The binder, a nanobody, covers a mostly helical surface of a bacterial PBS lyase, where hydrophobic side chains lie alongside polar and acidic ones and a few loop residues.

Target sequence: MRNKKDTYISKEDFIKVIADFIEMGHIENIAAMFRQDKENYLLCGDLISDERYMVRIGMAVLFEELSRCNPHDLPLAIPSLRAKLRSETNYVRGDAATLLGIIGTDEAREPLKSLLNDPDRQVVEIVQDILSCP

Starting binder: EVQLVESGGGLVQAGGSLRLFCAASGFISDAYIMAWLRQAPGKRREWVALIIGSSVIKYADSVKDRFTISRDNAKNTVSLQMNSLKPEDTAIYFCARLGVFGSNLWGQGTQVTVSS

Here is the predicted structure of the unmutated complex.
Amino acid sequence: MRNKKDTYISKEDFIKVIADFIEMGHIENIAAMFRQDKENYLLCGDLISDERYMVRIGMAVLFEELSRCNPHDLPLAIPSLRAKLRSETNYVRGDAATLLGIIGTDEAREPLKSLLNDPDRQVVEIVQDILSCP
Amino acid sequence: EVQLVESGGGLVQAGGSLRLFCAASGFISDAYIMAWLRQAPGKRREWVALIIGSSVIKYADSVKDRFTISRDNAKNTVSLQMNSLKPEDTAIYFCARLGVFGSNLWGQGTQVTVSS
Repeated sequence: MRNKKDTYISKEDFIKVIADFIEMGHIENIAAMFRQDKENYLLCGDLISDERYMVRIGMAVLFEELSRCNPHDLPLAIPSLRAKLRSETNYVRGDAATLLGIIGTDEAREPLKSLLNDPDRQVVEIVQDILSCP
Repeated sequence: EVQLVESGGGLVQAGGSLRLFCAASGFISDAYIMAWLRQAPGKRREWVALIIGSSVIKYADSVKDRFTISRDNAKNTVSLQMNSLKPEDTAIYFCARLGVFGSNLWGQGTQVTVSS
């Protein structure tokens, strides 16, 4: 008897597959995937943590598309992105802040205030730019 | 609930070809990643071909240029054409709709055996 838990790939493998398609530039297809299954928003913290520059750039492009088409769903990403504001890795903190800035709600912007004192100068500049825009 | 059923497996000599079919019992949106995976004896399950939409495709390096995934939305089917088969391609092949948190769909698999 087949159990659904026994037949699916790991969460880690699924995240890697999404990141690979983002790296390849297939943002429109990933946006459609997020529109189809809102639970994908819970993976955004893991996706923005990818070491590949093209994945991180692609995530910003994805969020700009989703903000135009599905702005009400973007806050679903806030918990996992907020967790990444404490990352040991400076570019993860900066890129997570950028995505929270694209969400743009009060809930997304509030945790950015603590990064005004970030030890990384580029993180501070990112957050200053976001918070200076209404 | 949509079910996935694989067919077309069998025994084939090295260098030969097989075509696998995956039939869905209902509609599967183009917004899902559909996949062929395989599991050889004693090995981890690995994906070999992925498709999202009508033509956005990725292959594992081990099968690139030998395998071709395609889909027919009118028939709710996904196919895997396998050419230049090698003994190391021997595995149970599964069709899957990939998702998170239990939203995966997964077939029972079809055996492919490649003899030298």

Numbering is sequential along each chain, not an antibody scheme. Of the binder's three variable loops, CDR1 lies against target Ala32, Met33 and Gln36, CDR2 gathers around target Phe21, and CDR3 reaches target Tyr8, Ile9 and Phe14.

All structures and outcomes here are computed, not measured, with each effect coming from a comparison of modelled interfaces. Every mutant is made from the template, the best design so far, and only an improvement replaces it.

## Mutant 1: positions 32 and 54

Binder Tyr32 in CDR1 rests against target Gln36, while Ser54 in CDR2 has no stable contact. True or false: with tyrosine 32 to serine and serine 54 to arginine, predicted binding falls short of the template's.

Prediction: True, it binds less well. Ser32 hydrogen-bonds to target Gln36, but binder Ile52 loses target Met33. Either mutation could be responsible.

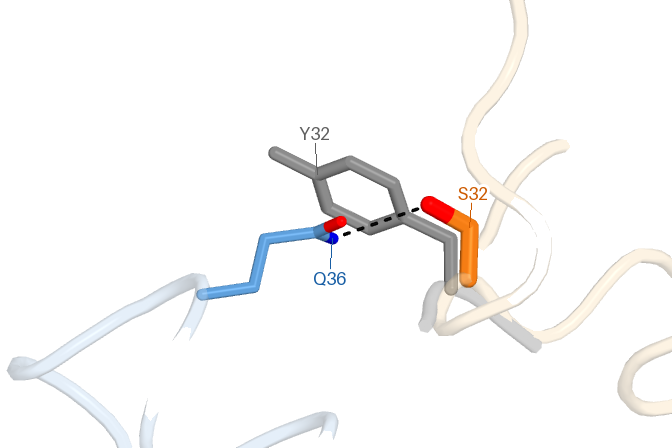
Tyrosine 32 to serine beside target Gln36, with the old side chain gray, the new one orange and the target blue. In every panel, a dashed line is a polar contact in that particular model; only those that persist from model to model count as bonds in the text.

## Mutant 2: positions 53 and 100

Binder Gly53 in CDR2 grazes target Asn29, and Val100 in CDR3 sits against target Phe14, Glu39 and Leu43. Where does glycine 53 to glutamine with valine 100 to asparagine land relative to the template?

Prediction: Far below it. The binder cannot be placed reliably. Crowding at 53 or a polar amide among hydrophobic neighbours at 100 could explain this.

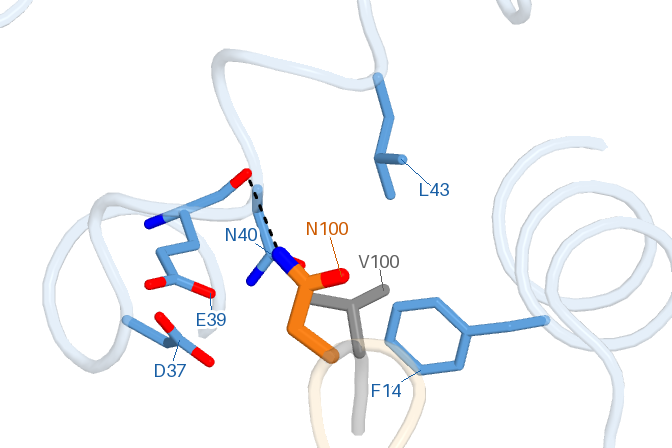
Valine 100 to asparagine, with target Phe14, Glu39 and Leu43.

## Mutant 3: positions 32 and 103

Binder Tyr32 contacts target Gln36, and Ser103 in CDR3 brushes target Asp37. Do tyrosine 32 to histidine and serine 103 to methionine make a weaker predicted binder?

Prediction: Yes, much weaker. No dependable pose emerges, and the two effects cannot be separated.

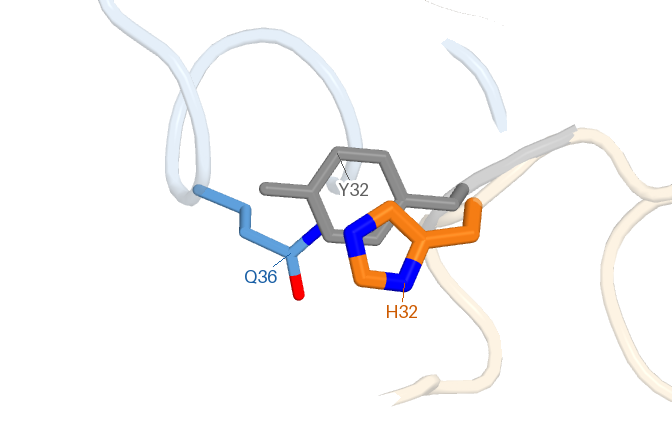
Tyrosine 32 to histidine beside target Gln36.

## Mutant 4: position 103

Binder Ser103 only just reaches target Asp37. Is any binding benefit expected from serine 103 to asparagine?

Prediction: None; it is a liability. Asn103 touches Asp37 just as lightly. Binder Lys58 gains a salt bridge to target Asp20 and binder Phe101 meets target Lys11 and Leu43, while binder Leu50 loses target Phe21. These mixed changes offer no clear explanation.

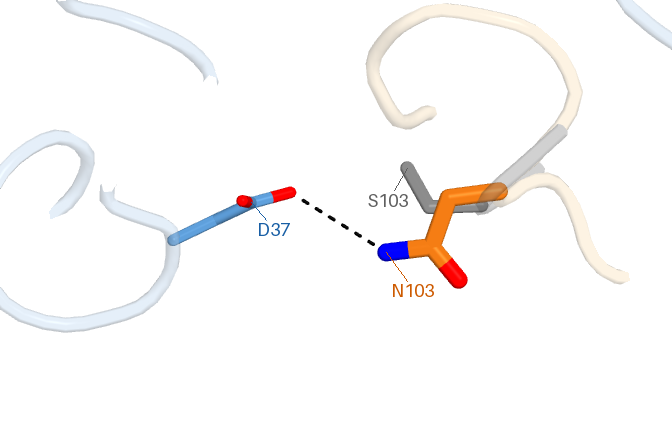
Serine 103 to asparagine near target Asp37.

## Mutant 5: position 31

Binder Ala31 in CDR1 nestles against target Ala32 and Gln36. True or false: alanine 31 to phenylalanine strengthens modelled binding.

Prediction: False; binding gets far weaker. The pose becomes uncertain, probably because an aromatic ring cannot fit where a methyl group meets the helix.

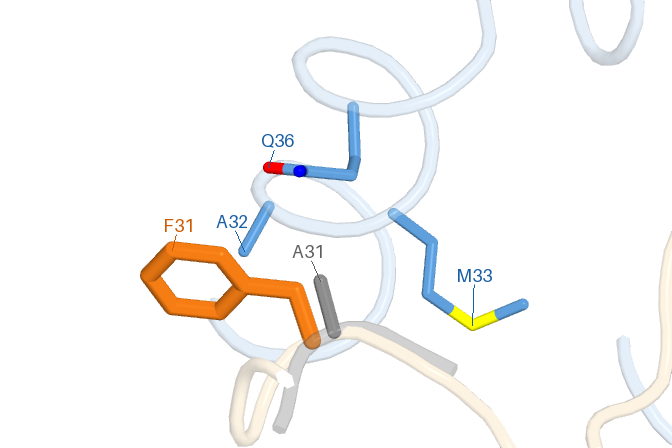
Alanine 31 to phenylalanine, with target Ala32, Met33 and Gln36.

## Mutant 6: position 32

Binder Tyr32 leans on target Gln36. Is predicted binding lost with tyrosine 32 to asparagine?

Prediction: Yes, binding declines. Asn32 hardly reaches Gln36. Binder Leu37 and Asn104 gain contacts with target Ile9, but these apparently do not make up for the ring's broad packing surface.

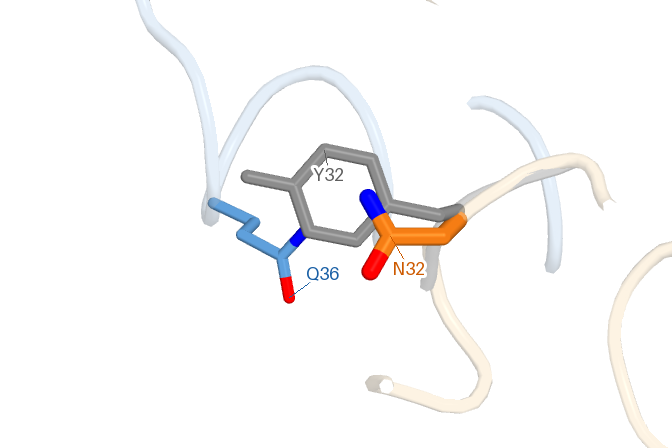
Tyrosine 32 to asparagine beside target Gln36.

## Mutant 7: position 57

Binder Ile57 in CDR2 skims target Phe21 and Met24. True or false: with isoleucine 57 to threonine, the binder is expected to bind less well than the template.

Prediction: False; it binds better, and becomes the template. Thr57 keeps the same faint contacts, so these do not explain the gain. A smaller, polar side chain may simply suit this marginal position.

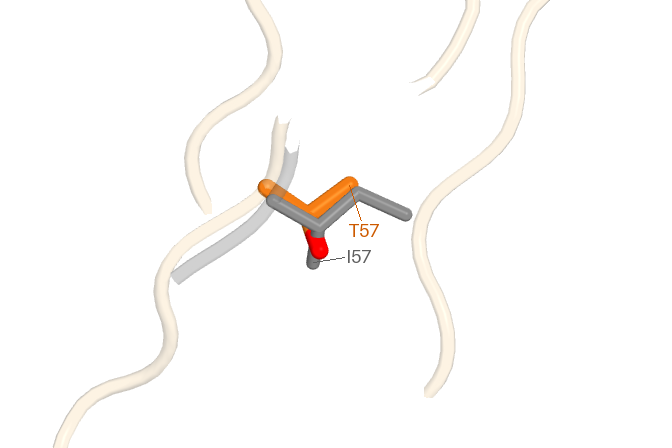
Isoleucine 57 to threonine, with no target residue close enough to draw.

## Mutant 8: positions 50 and 53

Binder Leu50 in CDR2 presses on target Val17 and Phe21, and binder Gly53 grazes target Asn29. Where does leucine 50 to lysine with glycine 53 to leucine stand against the template?

Prediction: Far below it. No trustworthy pose is found. Burying a charge against hydrophobic residues is usually costly, though replacing the glycine could also account for the drop.

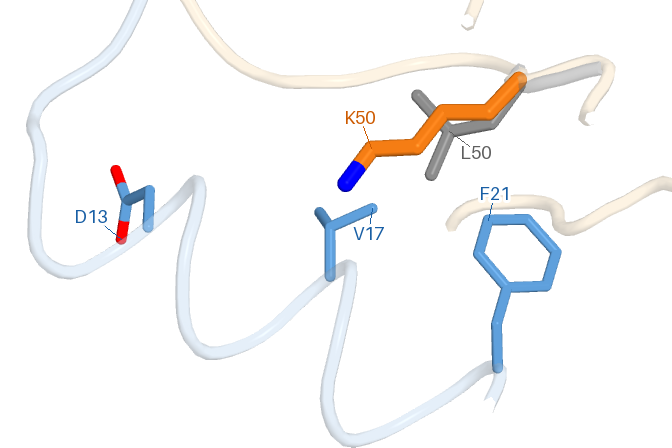
Leucine 50 to lysine, laid onto the template's pose, with target Asp13, Val17 and Phe21.

## Mutant 9: positions 31 and 105

Binder Ala31 touches target Ala32 and Gln36, while Leu105 in CDR3 has no lasting contact. Do alanine 31 to serine and leucine 105 to phenylalanine weaken computed binding?

Prediction: Yes, greatly. Ser31 keeps alanine's partners and Phe105 finds none. Binder Phe27 and Trp47 even gain contacts with target Gln36 and Ile9, respectively, leaving the loss unexplained.

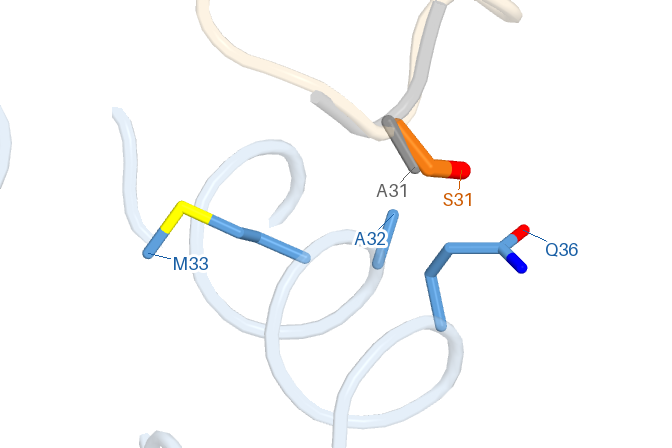
Alanine 31 to serine, with target Ala32, Met33 and Gln36.

## Mutant 10: position 103

In the Thr57 template, binder Ser103 still brushes target Asp37. Does serine 103 to asparagine bring any predicted benefit here?

Prediction: None; it does harm. Asn103 makes the same glancing contact, so the penalty recurs in a second background without a visible cause.

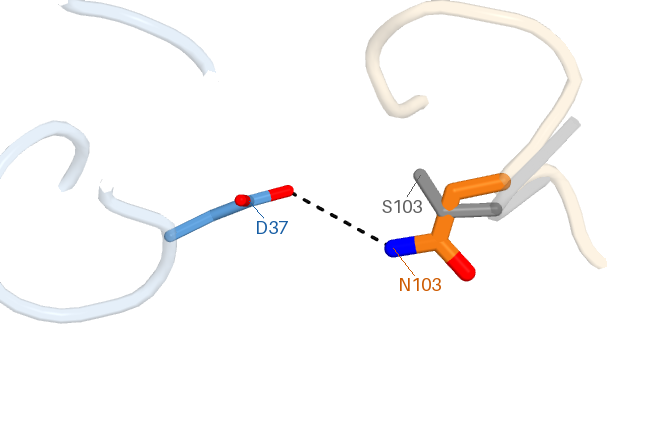
Serine 103 to asparagine near target Asp37.

## Mutant 11: position 31

The methyl group of binder Ala31 lies by target Ala32 and Gln36. True or false: alanine 31 to leucine strengthens predicted binding.

Prediction: False; binding weakens sharply. As with phenylalanine, the binder has no reliable placement, suggesting too little room for a bulky side chain.

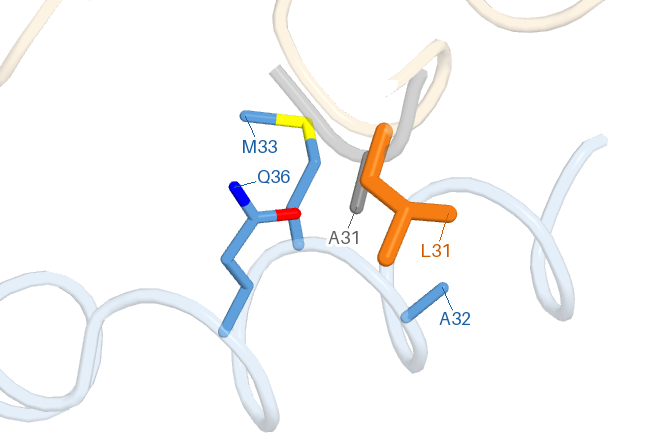
Alanine 31 to leucine, with target Ala32, Met33 and Gln36.

## Mutant 12: position 103

Binder Ser103 lightly touches target Asp37. Is modelled binding lost with serine 103 to valine?

Prediction: Yes, it declines. The pose shifts and Val103 settles against target Ile9, while binder Leu50 loses target Phe21 and binder Phe101 loses target Leu42. The new hydrophobic contact seems to come at the expense of packing elsewhere.

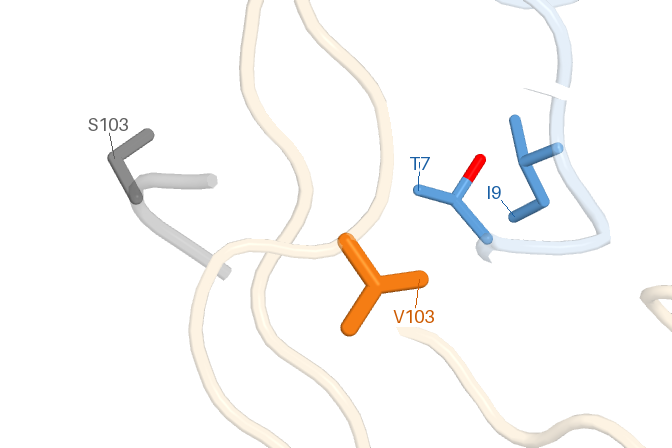
Serine 103 to valine, with the old binder laid onto the new pose near target Thr7 and Ile9.

## Mutant 13: position 102

Binder Gly102 in CDR3 has no regular partner on the target. True or false: with glycine 102 to asparagine, predicted binding no longer matches the template's.

Prediction: False; it binds about as well, and the template stays. Asn102 also lacks a partner. Binder Ser103 gains a hydrogen bond to target Asp37 while binder Val100 loses target Glu39, changes that may cancel.

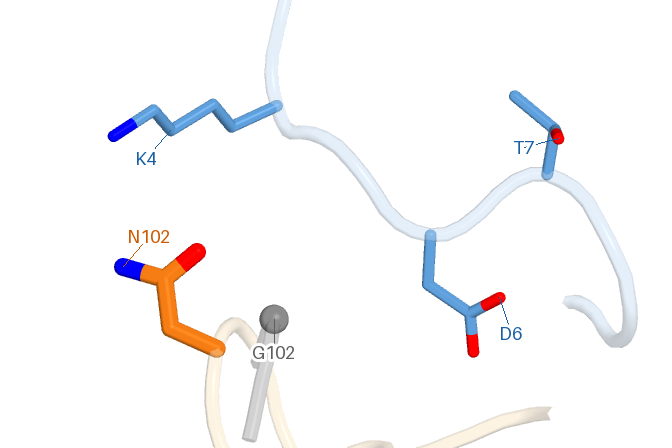
Glycine 102 to asparagine, with target Lys4, Asp6 and Thr7.

## Mutant 14: position 53

Binder Gly53 makes slight contact with target Asn29. Where does glycine 53 to serine land relative to the template?

Prediction: Far below it. Even this small addition leaves the pose unresolved. CDR2 may need the close approach or the backbone angles that glycine allows.

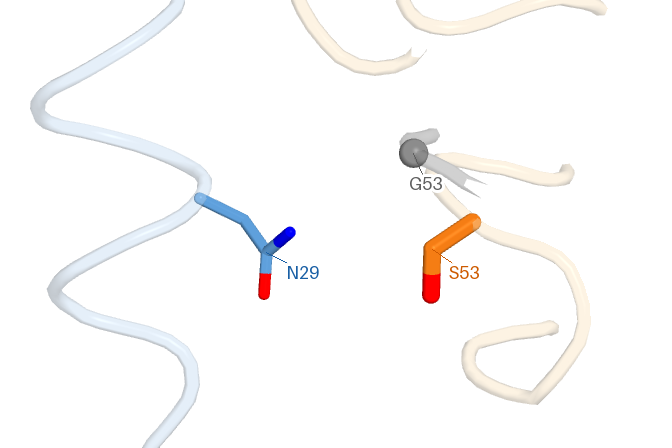
Glycine 53 to serine beside target Asn29.

## Mutant 15: position 102

Binder Gly102 makes no consistent contact with the target. Does glycine 102 to proline make a weaker predicted binder?

Prediction: No, a stronger one, which becomes the template. Pro102 has no stable contact either. Binder Ile33 gains target Val17, and binder Phe101 loses target Leu42. Proline restricts the backbone and may hold CDR3 in a favorable shape.

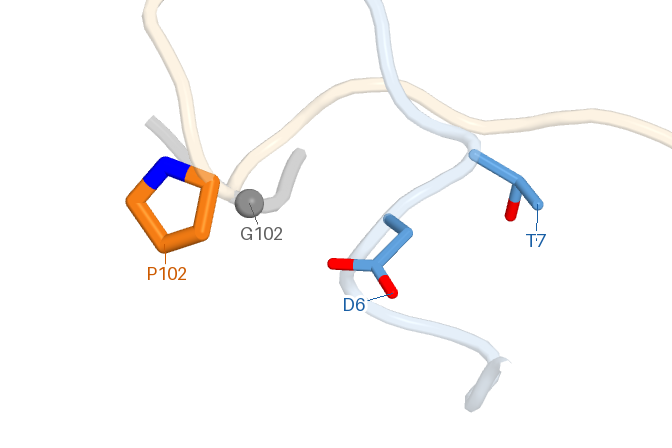
Glycine 102 to proline, with target Asp6 and Thr7.

## Mutant 16: positions 103 and 104

In this template's CDR3, Ser103 grazes target Glu39 and Asn104 grazes target Tyr8. Is any binding benefit expected from serine 103 to asparagine with asparagine 104 to glutamine?

Prediction: Yes, a benefit, and both mutations enter the template. Gln104 lies against target Tyr8 and Ile9 and hydrogen-bonds to the Ile9 backbone, although binder Leu37 loses its contact with Ile9. Asn103 only brushes target Asp37 and Glu39. Glutamine's extra reach is a plausible cause, but neither mutation is tested alone on this template.

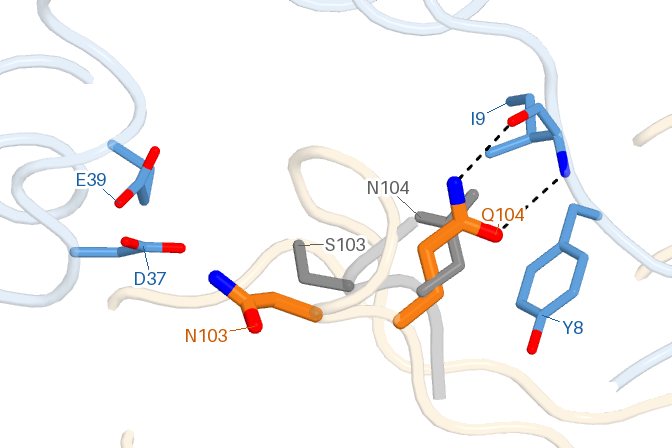
Asparagine 104 to glutamine and serine 103 to asparagine, with target Tyr8, Ile9, Asp37 and Glu39.

## Mutant 17: positions 57 and 103

Binder Thr57 skims target Phe21 and Met24, and binder Asn103 skims target Asp37 and Glu39. True or false: threonine 57 to leucine with asparagine 103 to leucine strengthens computed binding.

Prediction: False; binding gets much weaker. Leu57 presses on target Asp20, Phe21 and Met24, and Leu103 on target Glu39. Binder Ser55 gains target His26, but binder Leu50 and Val56 both lose target Phe21, and Val56 also loses His26. The added bulk may disrupt CDR2's existing fit.

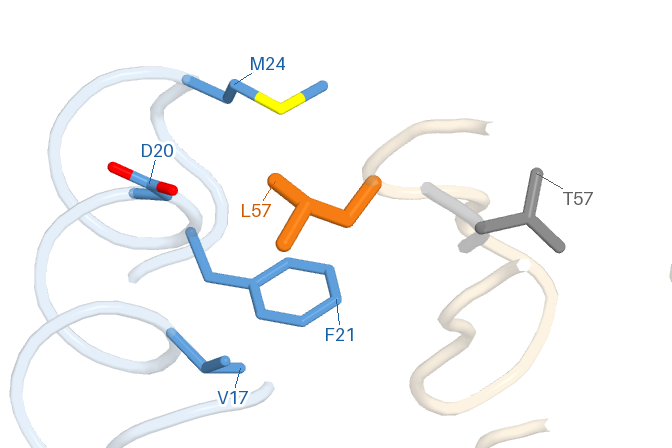
Threonine 57 to leucine, with target Val17, Asp20, Phe21 and Met24.

## Mutant 18: position 53

Binder Gly53 still just reaches target Asn29. Is predicted binding lost with glycine 53 to asparagine?

Prediction: Yes, it declines steeply. Asn53 touches Asn29 no more firmly. Binder Trp106 loses target Thr7, while binder Leu37 regains target Ile9 and binder Asn103 hydrogen-bonds to target Asp37. These changes explain little, and strain in CDR2 is again a possibility.

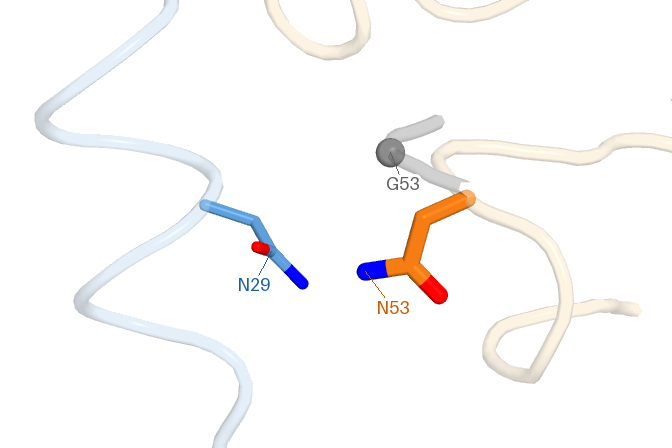
Glycine 53 to asparagine beside target Asn29.

## What this target wants

The best design is mutant 16, which carries isoleucine 57 to threonine, glycine 102 to proline, serine 103 to asparagine and asparagine 104 to glutamine. It is predicted to bind far better than the start, with a confidently modelled interface.

Final binder: EVQLVESGGGLVQAGGSLRLFCAASGFISDAYIMAWLRQAPGKRREWVALIIGSSVTKYADSVKDRFTISRDNAKNTVSLQMNSLKPEDTAIYFCARLGVFPNQLWGQGTQVTVSS

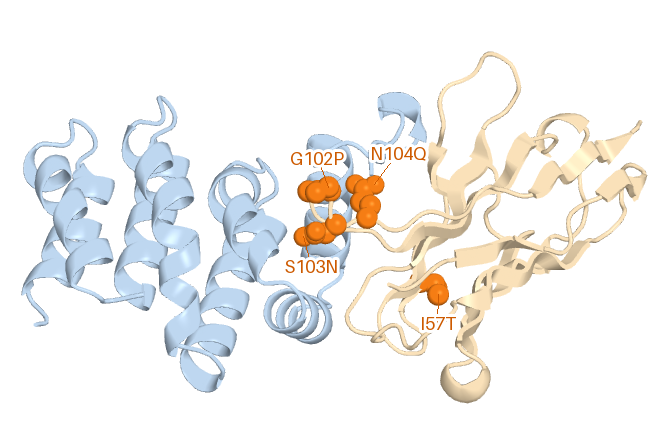
The final complex, with the target pale blue, the binder pale orange and the side chains that differ from the start as orange spheres.

The predictions favor keeping a hydrophobic core. Binder Ile33, Leu50, Ile52 and Val56 surround target Phe21, binder Leu98 and Val100 cover target Phe14, and the binder's framework Trp106 lies on target Thr7, Tyr8 and Ile9. Support for these comes mainly from the modelled contacts, since none is mutated alone. Around target Gln36, the favored binder offers a hydrogen bond from Ser29, a small Ala31 and an aromatic Tyr32.

Elsewhere in the binder, the predictions favor glycine at 53, threonine at 57 and proline at 102, although all three make little or no contact. They also favor Gln104, which reaches the backbone of target Ile9, together with Asn103, which is unfavorable alone in earlier templates.

They argue against bulk at 31, replacing Gly53, trading Tyr32 for a small polar residue, and valine at 103. Lysine at 50, asparagine at 100 and leucines at 57 and 103 are also suspect, though seen only in double mutants. On this surface, added contacts do not by themselves mean better predicted binding, especially when the existing packing around target Phe21 is disturbed.